Side-chain substitutions in a minibinder against a Dabb family protein

The target is a Dabb family protein from the Terrabacteria group.

Target sequence: MLKHIVLFKFKEETSQERIQEARIKAQQLLYLDLIYEGDVYLNSPEANPSNYDLCLNFVFQSMDELNQYQVHPEHMALKESLMEYIDKRACIDYELSAD

Starting binder sequence: SEREEIEKLIETIEVDVKNLILLIEVIKRAIEKGKPAEYIIKEIEEAIETLKKIVKNLVELSEKIVEASQ

The predicted pose of the binder on its target:
């Protein structure tokens, strides 16, 4: 299985409502059959505001499912909707233990 | 400025209305996937809080329109 973790930092002027929009759109993606399991997290309101704002934590059965996800229309729609507001993006894809 | 405040308030309401619609879709998908009731209820509660924000901001908008007309 493959873990896909993405972090987003939004531009300083980005409203809380826009950040919630991003969270909710990412939550909608969780229900794609391509995603084995996962969740979406916001930086804690009590945490350091210089941290990343949004975390996508998805598991795929294989690299093939991850590659299909990346070109999926809903993923591309999310990516397009976020482009205006994103300051930084970080990503890691790593293998979960075999079997 | 009052005009800038009114414009920003309208934008906030517009985004929250969009977010409410998006949350309804999340709830539909969660039900279809057979998610636990507590998971689905948490999303419903978030939709209720979004609706409360919309109502509060619409009231504030009406007050600002009246103030601006005086």

All structures and outcomes here are computed predictions, not measurements.

Problem. The binder's Leu23 rests against target Ile24, while its Lys33 touches target Tyr31 and forms a salt bridge with target Asp33. How does a mutant with glutamate in place of Leu23 and arginine in place of Lys33 compare with the starting design?

Solution. It ranks far worse, with no reliable placement on the target, so the starting design remains the best so far. Arginine preserves the charge, making glutamate beside a hydrophobic isoleucine the likelier, though unproven, cause.

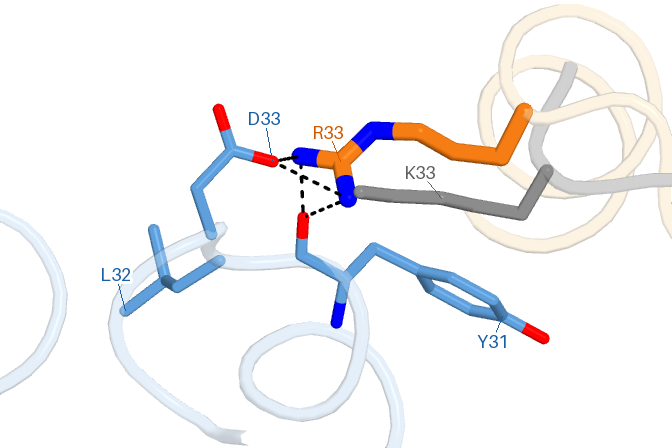
Arginine in place of Lys33 near target Tyr31 and Asp33, with the old side chain gray, the new one orange and the target's residues blue. Dashes in these pictures mark polar contacts in a single prediction; the discussion ignores those that don't recur across predictions.

Problem. Binder Glu11 forms a salt bridge with target Arg18. What follows from arginine in place of both Glu11 and Lys33, the partner of target Asp33?

Solution. The mutant scores far below the start, and its position is uncertain. Repulsion from target Arg18 is plausible, but both mutants so far share Arg33, which may also contribute.

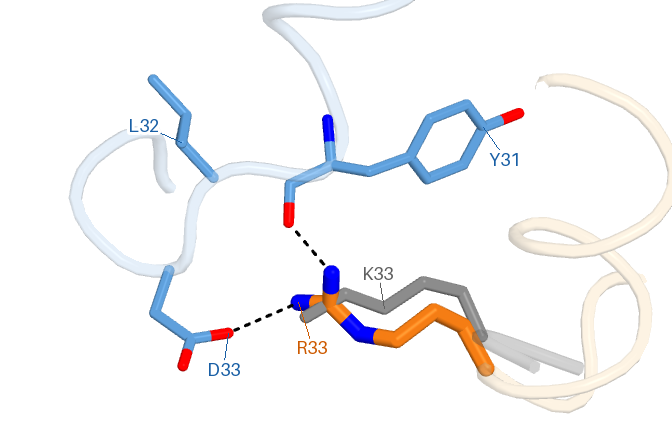
Arginine in place of Lys33, with target Tyr31, Leu32 and Asp33.

Problem. Binder Glu46, on the second helix, pairs with target Arg23. What about leucine in place of Glu11, the partner of target Arg18, and arginine in place of Glu46?

Solution. This ranks worse and yields no dependable complex. Two acids that faced target arginines are gone, which probably matters, though their effects cannot be separated.

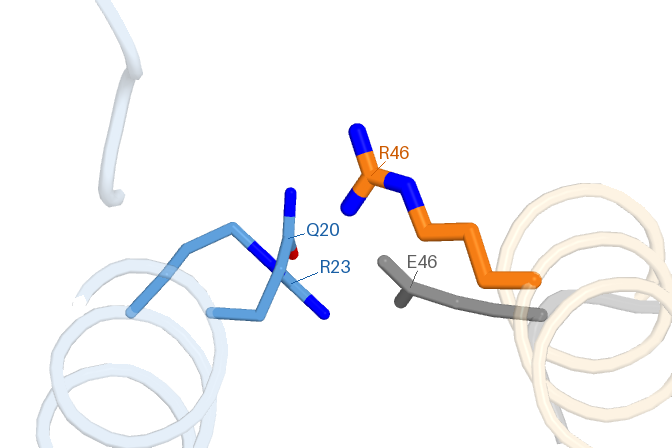
Arginine in place of Glu46, with target Gln20 and Arg23.

Problem. Binder Leu22 lies against target Lys25 and makes a backbone hydrogen bond with target Gln28. How does isoleucine in place of Leu22 fare?

Solution. Predicted binding is far worse, and the docking becomes uncertain. Isoleucine is equally large but branches nearer the backbone, so this spot seems to select for shape as well as hydrophobicity.

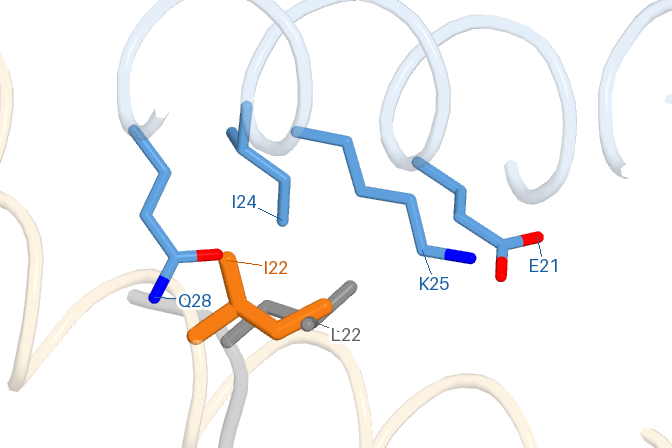
Isoleucine in place of Leu22, with target Glu21, Ile24, Lys25 and Gln28.

Problem. Binder Val15 touches target Glu17 and Arg18. What does tyrosine in place of Val15 do alongside isoleucine in place of Leu22?

Solution. The pair ranks far worse, again without a trustworthy placement. Isoleucine does that alone, so little can be said about the tyrosine.

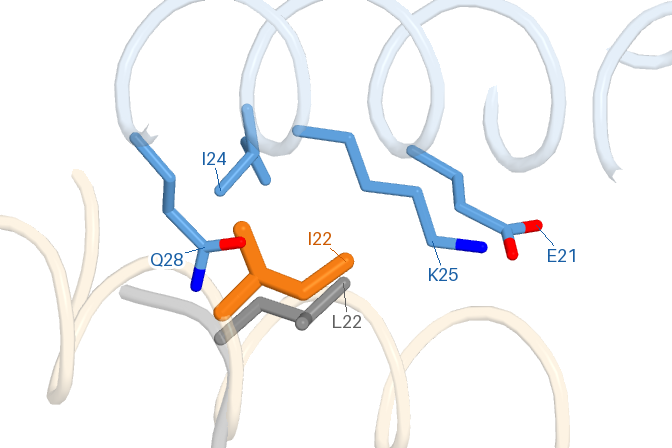
Isoleucine in place of Leu22, overlaid on the earlier design's pose near target Ile24, Lys25 and Gln28.

Problem. What is the effect of phenylalanine in place of Leu23, the binder residue against target Ile24?

Solution. It scores below the start, with no convincing arrangement on the target. The ring is hydrophobic too, but presumably fits less well than leucine.

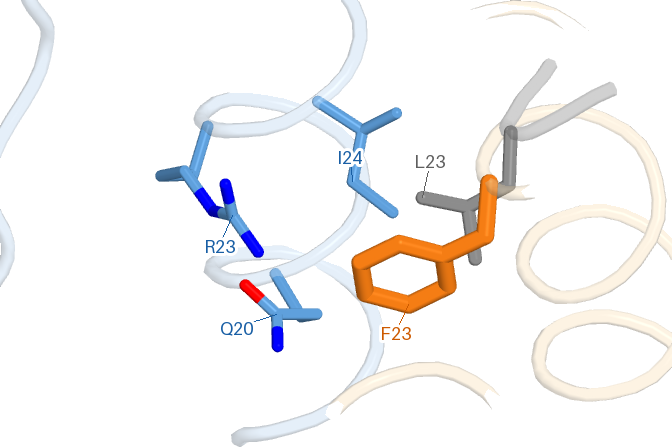
Phenylalanine in place of Leu23, with target Gln20, Arg23 and Ile24.

Problem. Binder Ala30 touches target Tyr31, and binder Leu22 meets target Lys25 and Gln28. How does a mutant with tyrosine in place of Leu22 and glutamate in place of Ala30 rank?

Solution. Far worse, and its binding mode is unresolved. Either larger side chain could crowd the interface.

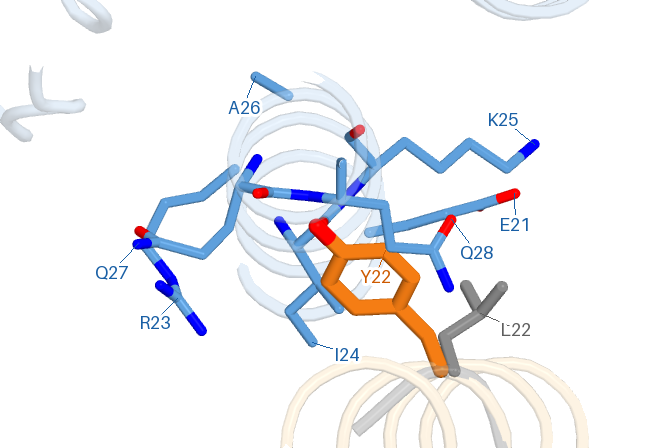
Tyrosine in place of Leu22, overlaid on the earlier design's pose near target Ile24, Lys25 and Gln28.

Problem. Ile44, on the binder's second helix, has no consistent contact with the target. What comes of valine in place of Ile44?

Solution. The mutant ranks better and becomes the best design so far. Valine makes no consistent contact either, but binder Lys18 no longer sits close to the like-charged target Arg18. The contacts do not explain how valine would cause this.

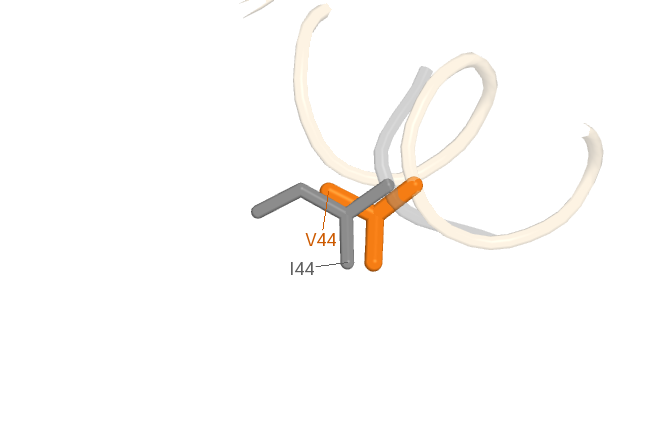
Valine in place of Ile44, with no target residue near enough to draw.

Problem. Binder Asn19 hydrogen-bonds to the backbone of target Glu17 and touches target Glu21 and Ile24. Binder Arg29 hydrogen-bonds to the backbone of target Gln28, leans on target Tyr31 and pairs with target Glu74. What about aspartate in place of Asn19 and glutamate in place of Arg29?

Solution. The mutant falls far below the best design so far and cannot be placed with confidence. Both substitutions remove hydrogen-bond donors and put acids near target glutamates, so either could be responsible.

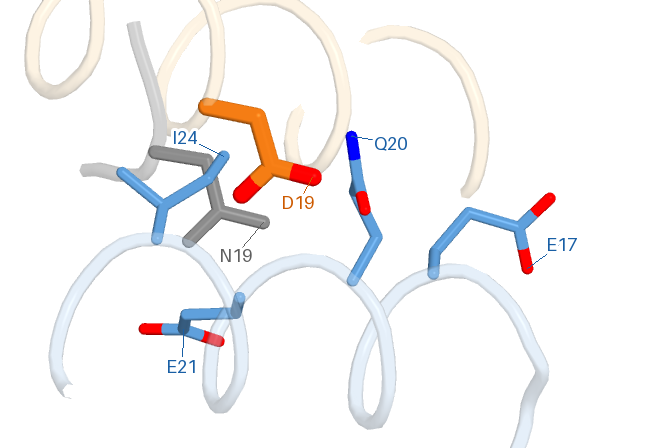
Aspartate in place of Asn19, with target Glu17, Glu21 and Ile24.

Problem. Binder Val26 sits against target Gln27 and Gln28, whereas binder Glu38 makes no lasting target contact. How do leucine in place of Val26 and lysine in place of Glu38 fare?

Solution. They score above the best design so far, and both are carried forward. Leu26 keeps both glutamines and also reaches target Tyr31, while Lys38 stays clear of the target. The longer reach may explain the gain, though it is not isolated. Meanwhile, binder Ala30 loosens from target Tyr31, binder Tyr39 and Glu43 lose their bonds to target Gln27 and Arg23 respectively, and binder Lys18 again approaches target Arg18.

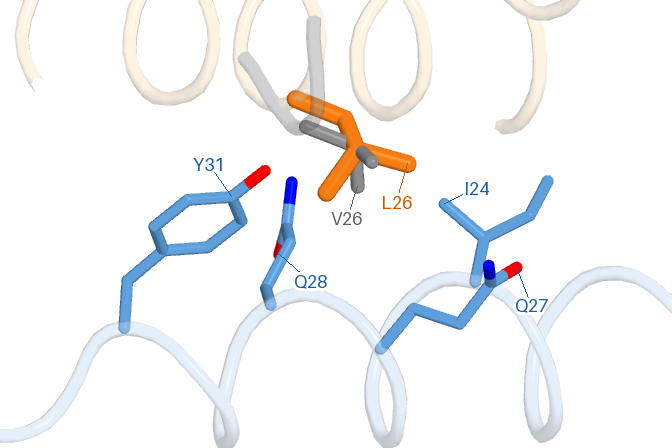
Leucine in place of Val26, with target Gln27, Gln28 and Tyr31.

Problem. Binder Ala30 now only grazes target Tyr31, and binder Leu22 still meets target Lys25 and Gln28. What follows from alanine in place of Leu22 and methionine in place of Ala30?

Solution. The mutant is predicted to bind far worse, and the binder shifts. Ala22 keeps the backbone hydrogen bond but loses target Lys25, Met30 finds no stable partner, and binder Lys18 no longer nestles against target Glu21. Alanine is probably too short, although methionine may share the blame.

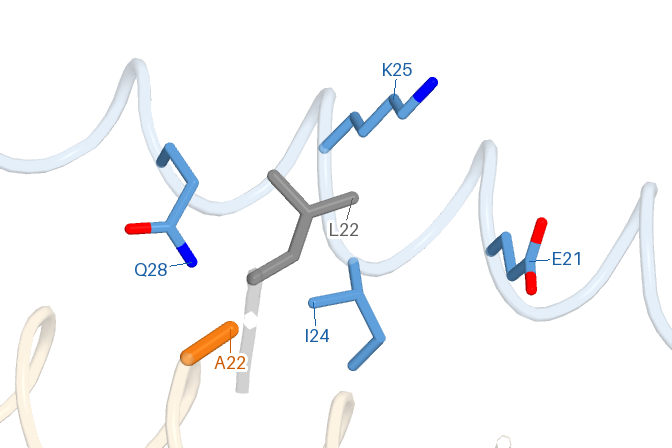
Alanine in place of Leu22, with target Ile24, Lys25 and Gln28.

Problem. Binder Lys18 touches target Glu21 and forms a salt bridge with it, close to target Arg18. What does arginine in place of Lys18 do?

Solution. The ranking is essentially unchanged, and lysine stays. Arginine reproduces the same contacts, including the like-charge neighbour, so either long basic side chain seems to serve.

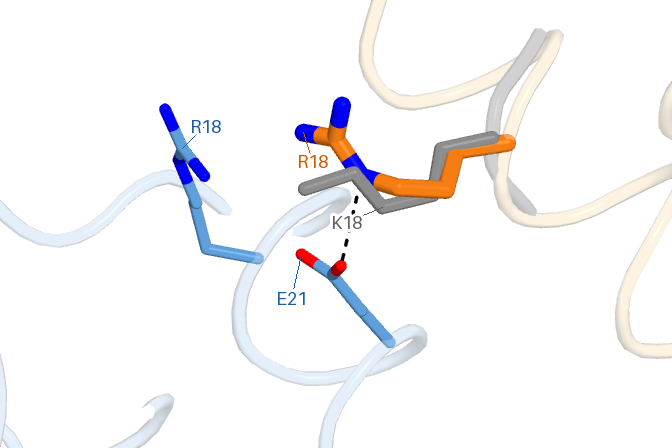
Arginine in place of Lys18, with target Arg18 and Glu21.

Problem. Binder Arg29 engages target Gln28, Tyr31 and Glu74. How does tyrosine in place of Arg29 compare?

Solution. It ranks worse. The ring still touches target Tyr31, but the hydrogen bond and salt bridge disappear, suggesting that packing alone is not enough. Target Arg23 also switches partners, from binder Glu46 to Glu43.

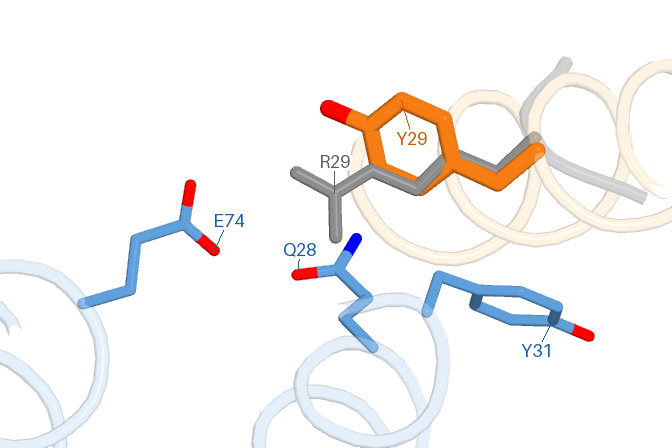
Tyrosine in place of Arg29, with target Gln28, Tyr31 and Glu74.

Problem. Binder Glu25 just brushes target Gln28, as binder Glu43 does target Tyr31. What about aspartate in place of both Glu25 and Glu43?

Solution. This mutant ranks better and takes over as the best design so far. Asp25 hydrogen-bonds to target Gln28, while Asp43 has no regular contact. Binder Leu22 now also touches target Ile24, and binder Arg29 settles against target Gln28. The shorter acid at 25 may be better positioned for bonding, though neither substitution is tested alone.

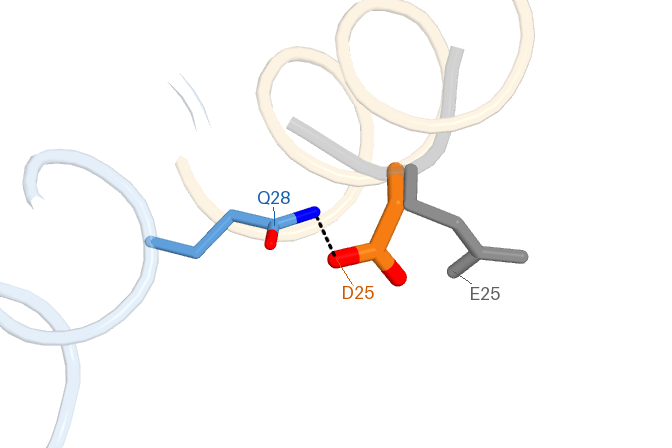
Aspartate in place of Glu25, with target Gln28.

Problem. Binder Lys33 still touches target Tyr31 and pairs with target Asp33. What is the effect of alanine in place of Lys33?

Solution. The two designs score about the same, so lysine is retained. Alanine keeps the tyrosine contact without the salt bridge, which apparently contributes little.

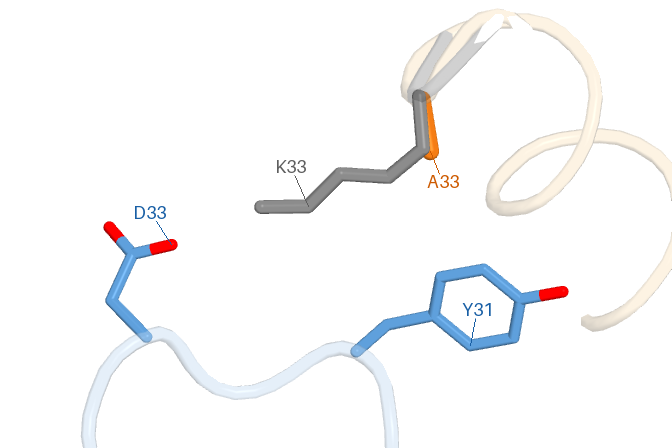
Alanine in place of Lys33, with target Tyr31 and Asp33.

Problem. Binder Lys53 lies against target Glu17 and forms a salt bridge with it. How does a mutant with tyrosine in place of Lys33 and leucine in place of Lys53 rank?

Solution. About level, and it is not adopted. Tyr33 touches target Tyr31, Leu53 loses contact, and both salt bridges vanish. Target Glu17 gains a hydrogen bond from binder Thr12 and is no longer close to the like-charged binder Asp16, which may compensate.

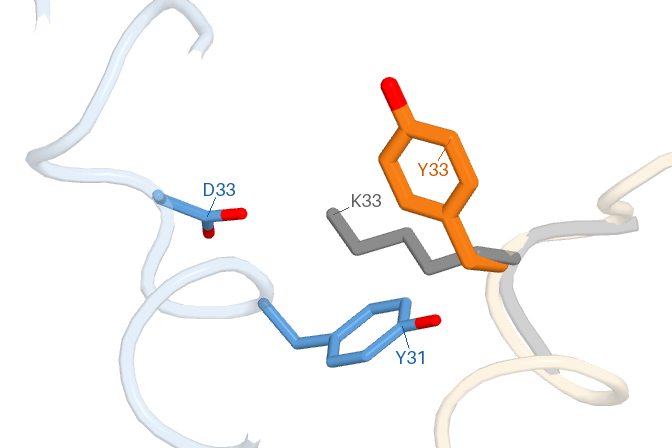
Tyrosine in place of Lys33, with target Tyr31 and Asp33.

Problem. Binder Leu23 still rests on target Ile24, and binder Lys33 on target Tyr31. What comes of glutamine in place of Leu23 and leucine in place of Lys33?

Solution. The mutant scores far below the best design so far. Both new residues keep those contacts, but the salt bridge to target Asp33 goes, and binder Arg29 lies less closely against target Gln28. Since position 33 tolerates alanine and tyrosine, polar glutamine against isoleucine is the likelier cause.

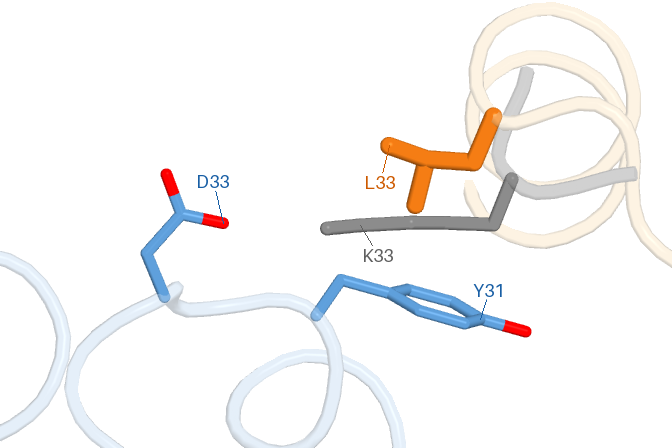
Leucine in place of Lys33, with target Tyr31 and Asp33.

Problem. What about aspartate in place of Leu23, beside target Ile24, and histidine in place of Arg29, which engages target Gln28, Tyr31 and Glu74?

Solution. Predicted binding is far worse, with no credible docking. Aspartate brings charge to a hydrophobic contact, and histidine lacks arginine's reach and dependable charge. Both probably hurt.

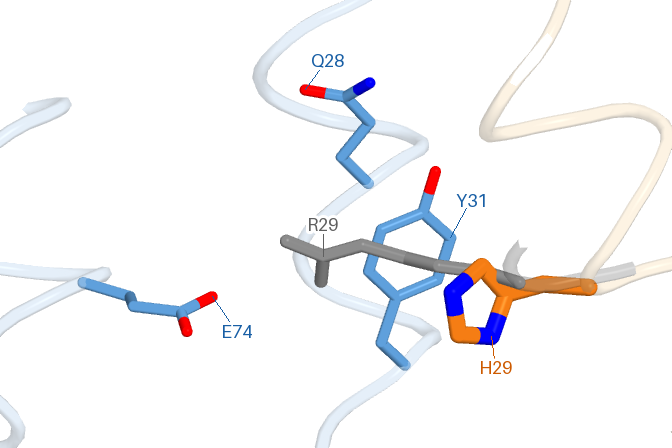
Histidine in place of Arg29, with target Gln28, Tyr31 and Glu74.

Problem. Binder Glu11 and Glu46 pair with target Arg18 and Arg23 respectively. How do aspartate in place of Glu11 and glutamine in place of Glu46 fare?

Solution. They rank worse. Asp11 keeps its salt bridge, Gln46 makes only a hydrogen bond to target Arg23, and binder Arg29 loses its close fit against target Gln28. The missing charge at 46 is a plausible cause, but the shorter acid at 11 may also count.

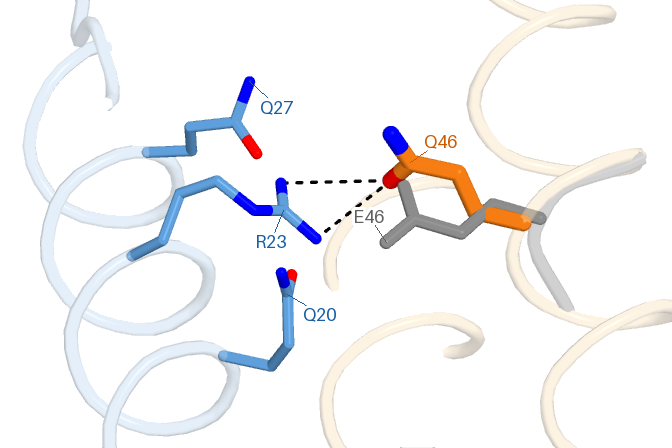
Glutamine in place of Glu46, with target Gln20, Arg23 and Gln27.

The best design overall carries Asp25, Leu26, Lys38, Asp43 and Val44. It ranks far better than the start, and its interface is predicted with confidence.

Final binder sequence: SEREEIEKLIETIEVDVKNLILLIDLIKRAIEKGKPAKYIIKDVEEAIETLKKIVKNLVELSEKIVEASQ

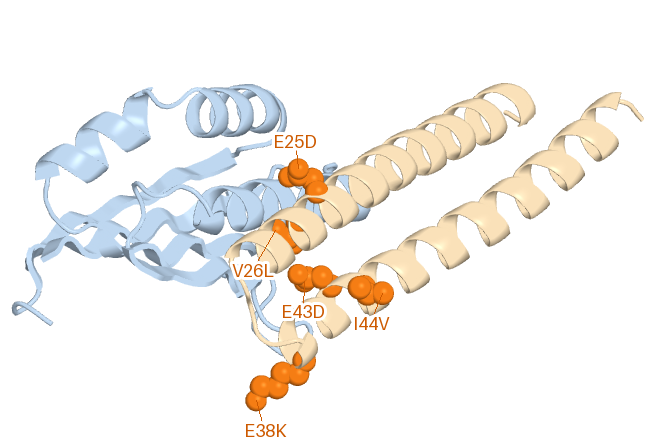
The final complex, with the target pale blue, the binder pale orange and the side chains that differ from the start as orange spheres.

The predictions favor a binder whose first helix lays leucines at 22 and 23 against target Ile24, with Leu22 also meeting target Lys25. Every mutant altering either leucine ranks worse, even with another hydrophobic residue. Arginine is favored at 29, where it links target Gln28, Tyr31 and Glu74. Leucine at 26, reaching target Tyr31, and aspartate at 25, bonding to target Gln28, each belong to an improved pair, and valine at 44 helps without an evident contact.

Around this core, the predictions support lysine or arginine at 18 for target Glu21 and, less certainly, glutamates at 11 and 46 for the target's arginines and asparagine at 19 for the backbone of target Glu17. The salt bridges from binder positions 33 and 53 appear dispensable. The changes to avoid are a different shape at 22, polar or bulky residues at 23, loss of arginine at 29, and charges that match their target neighbours at 11, 19 or 46.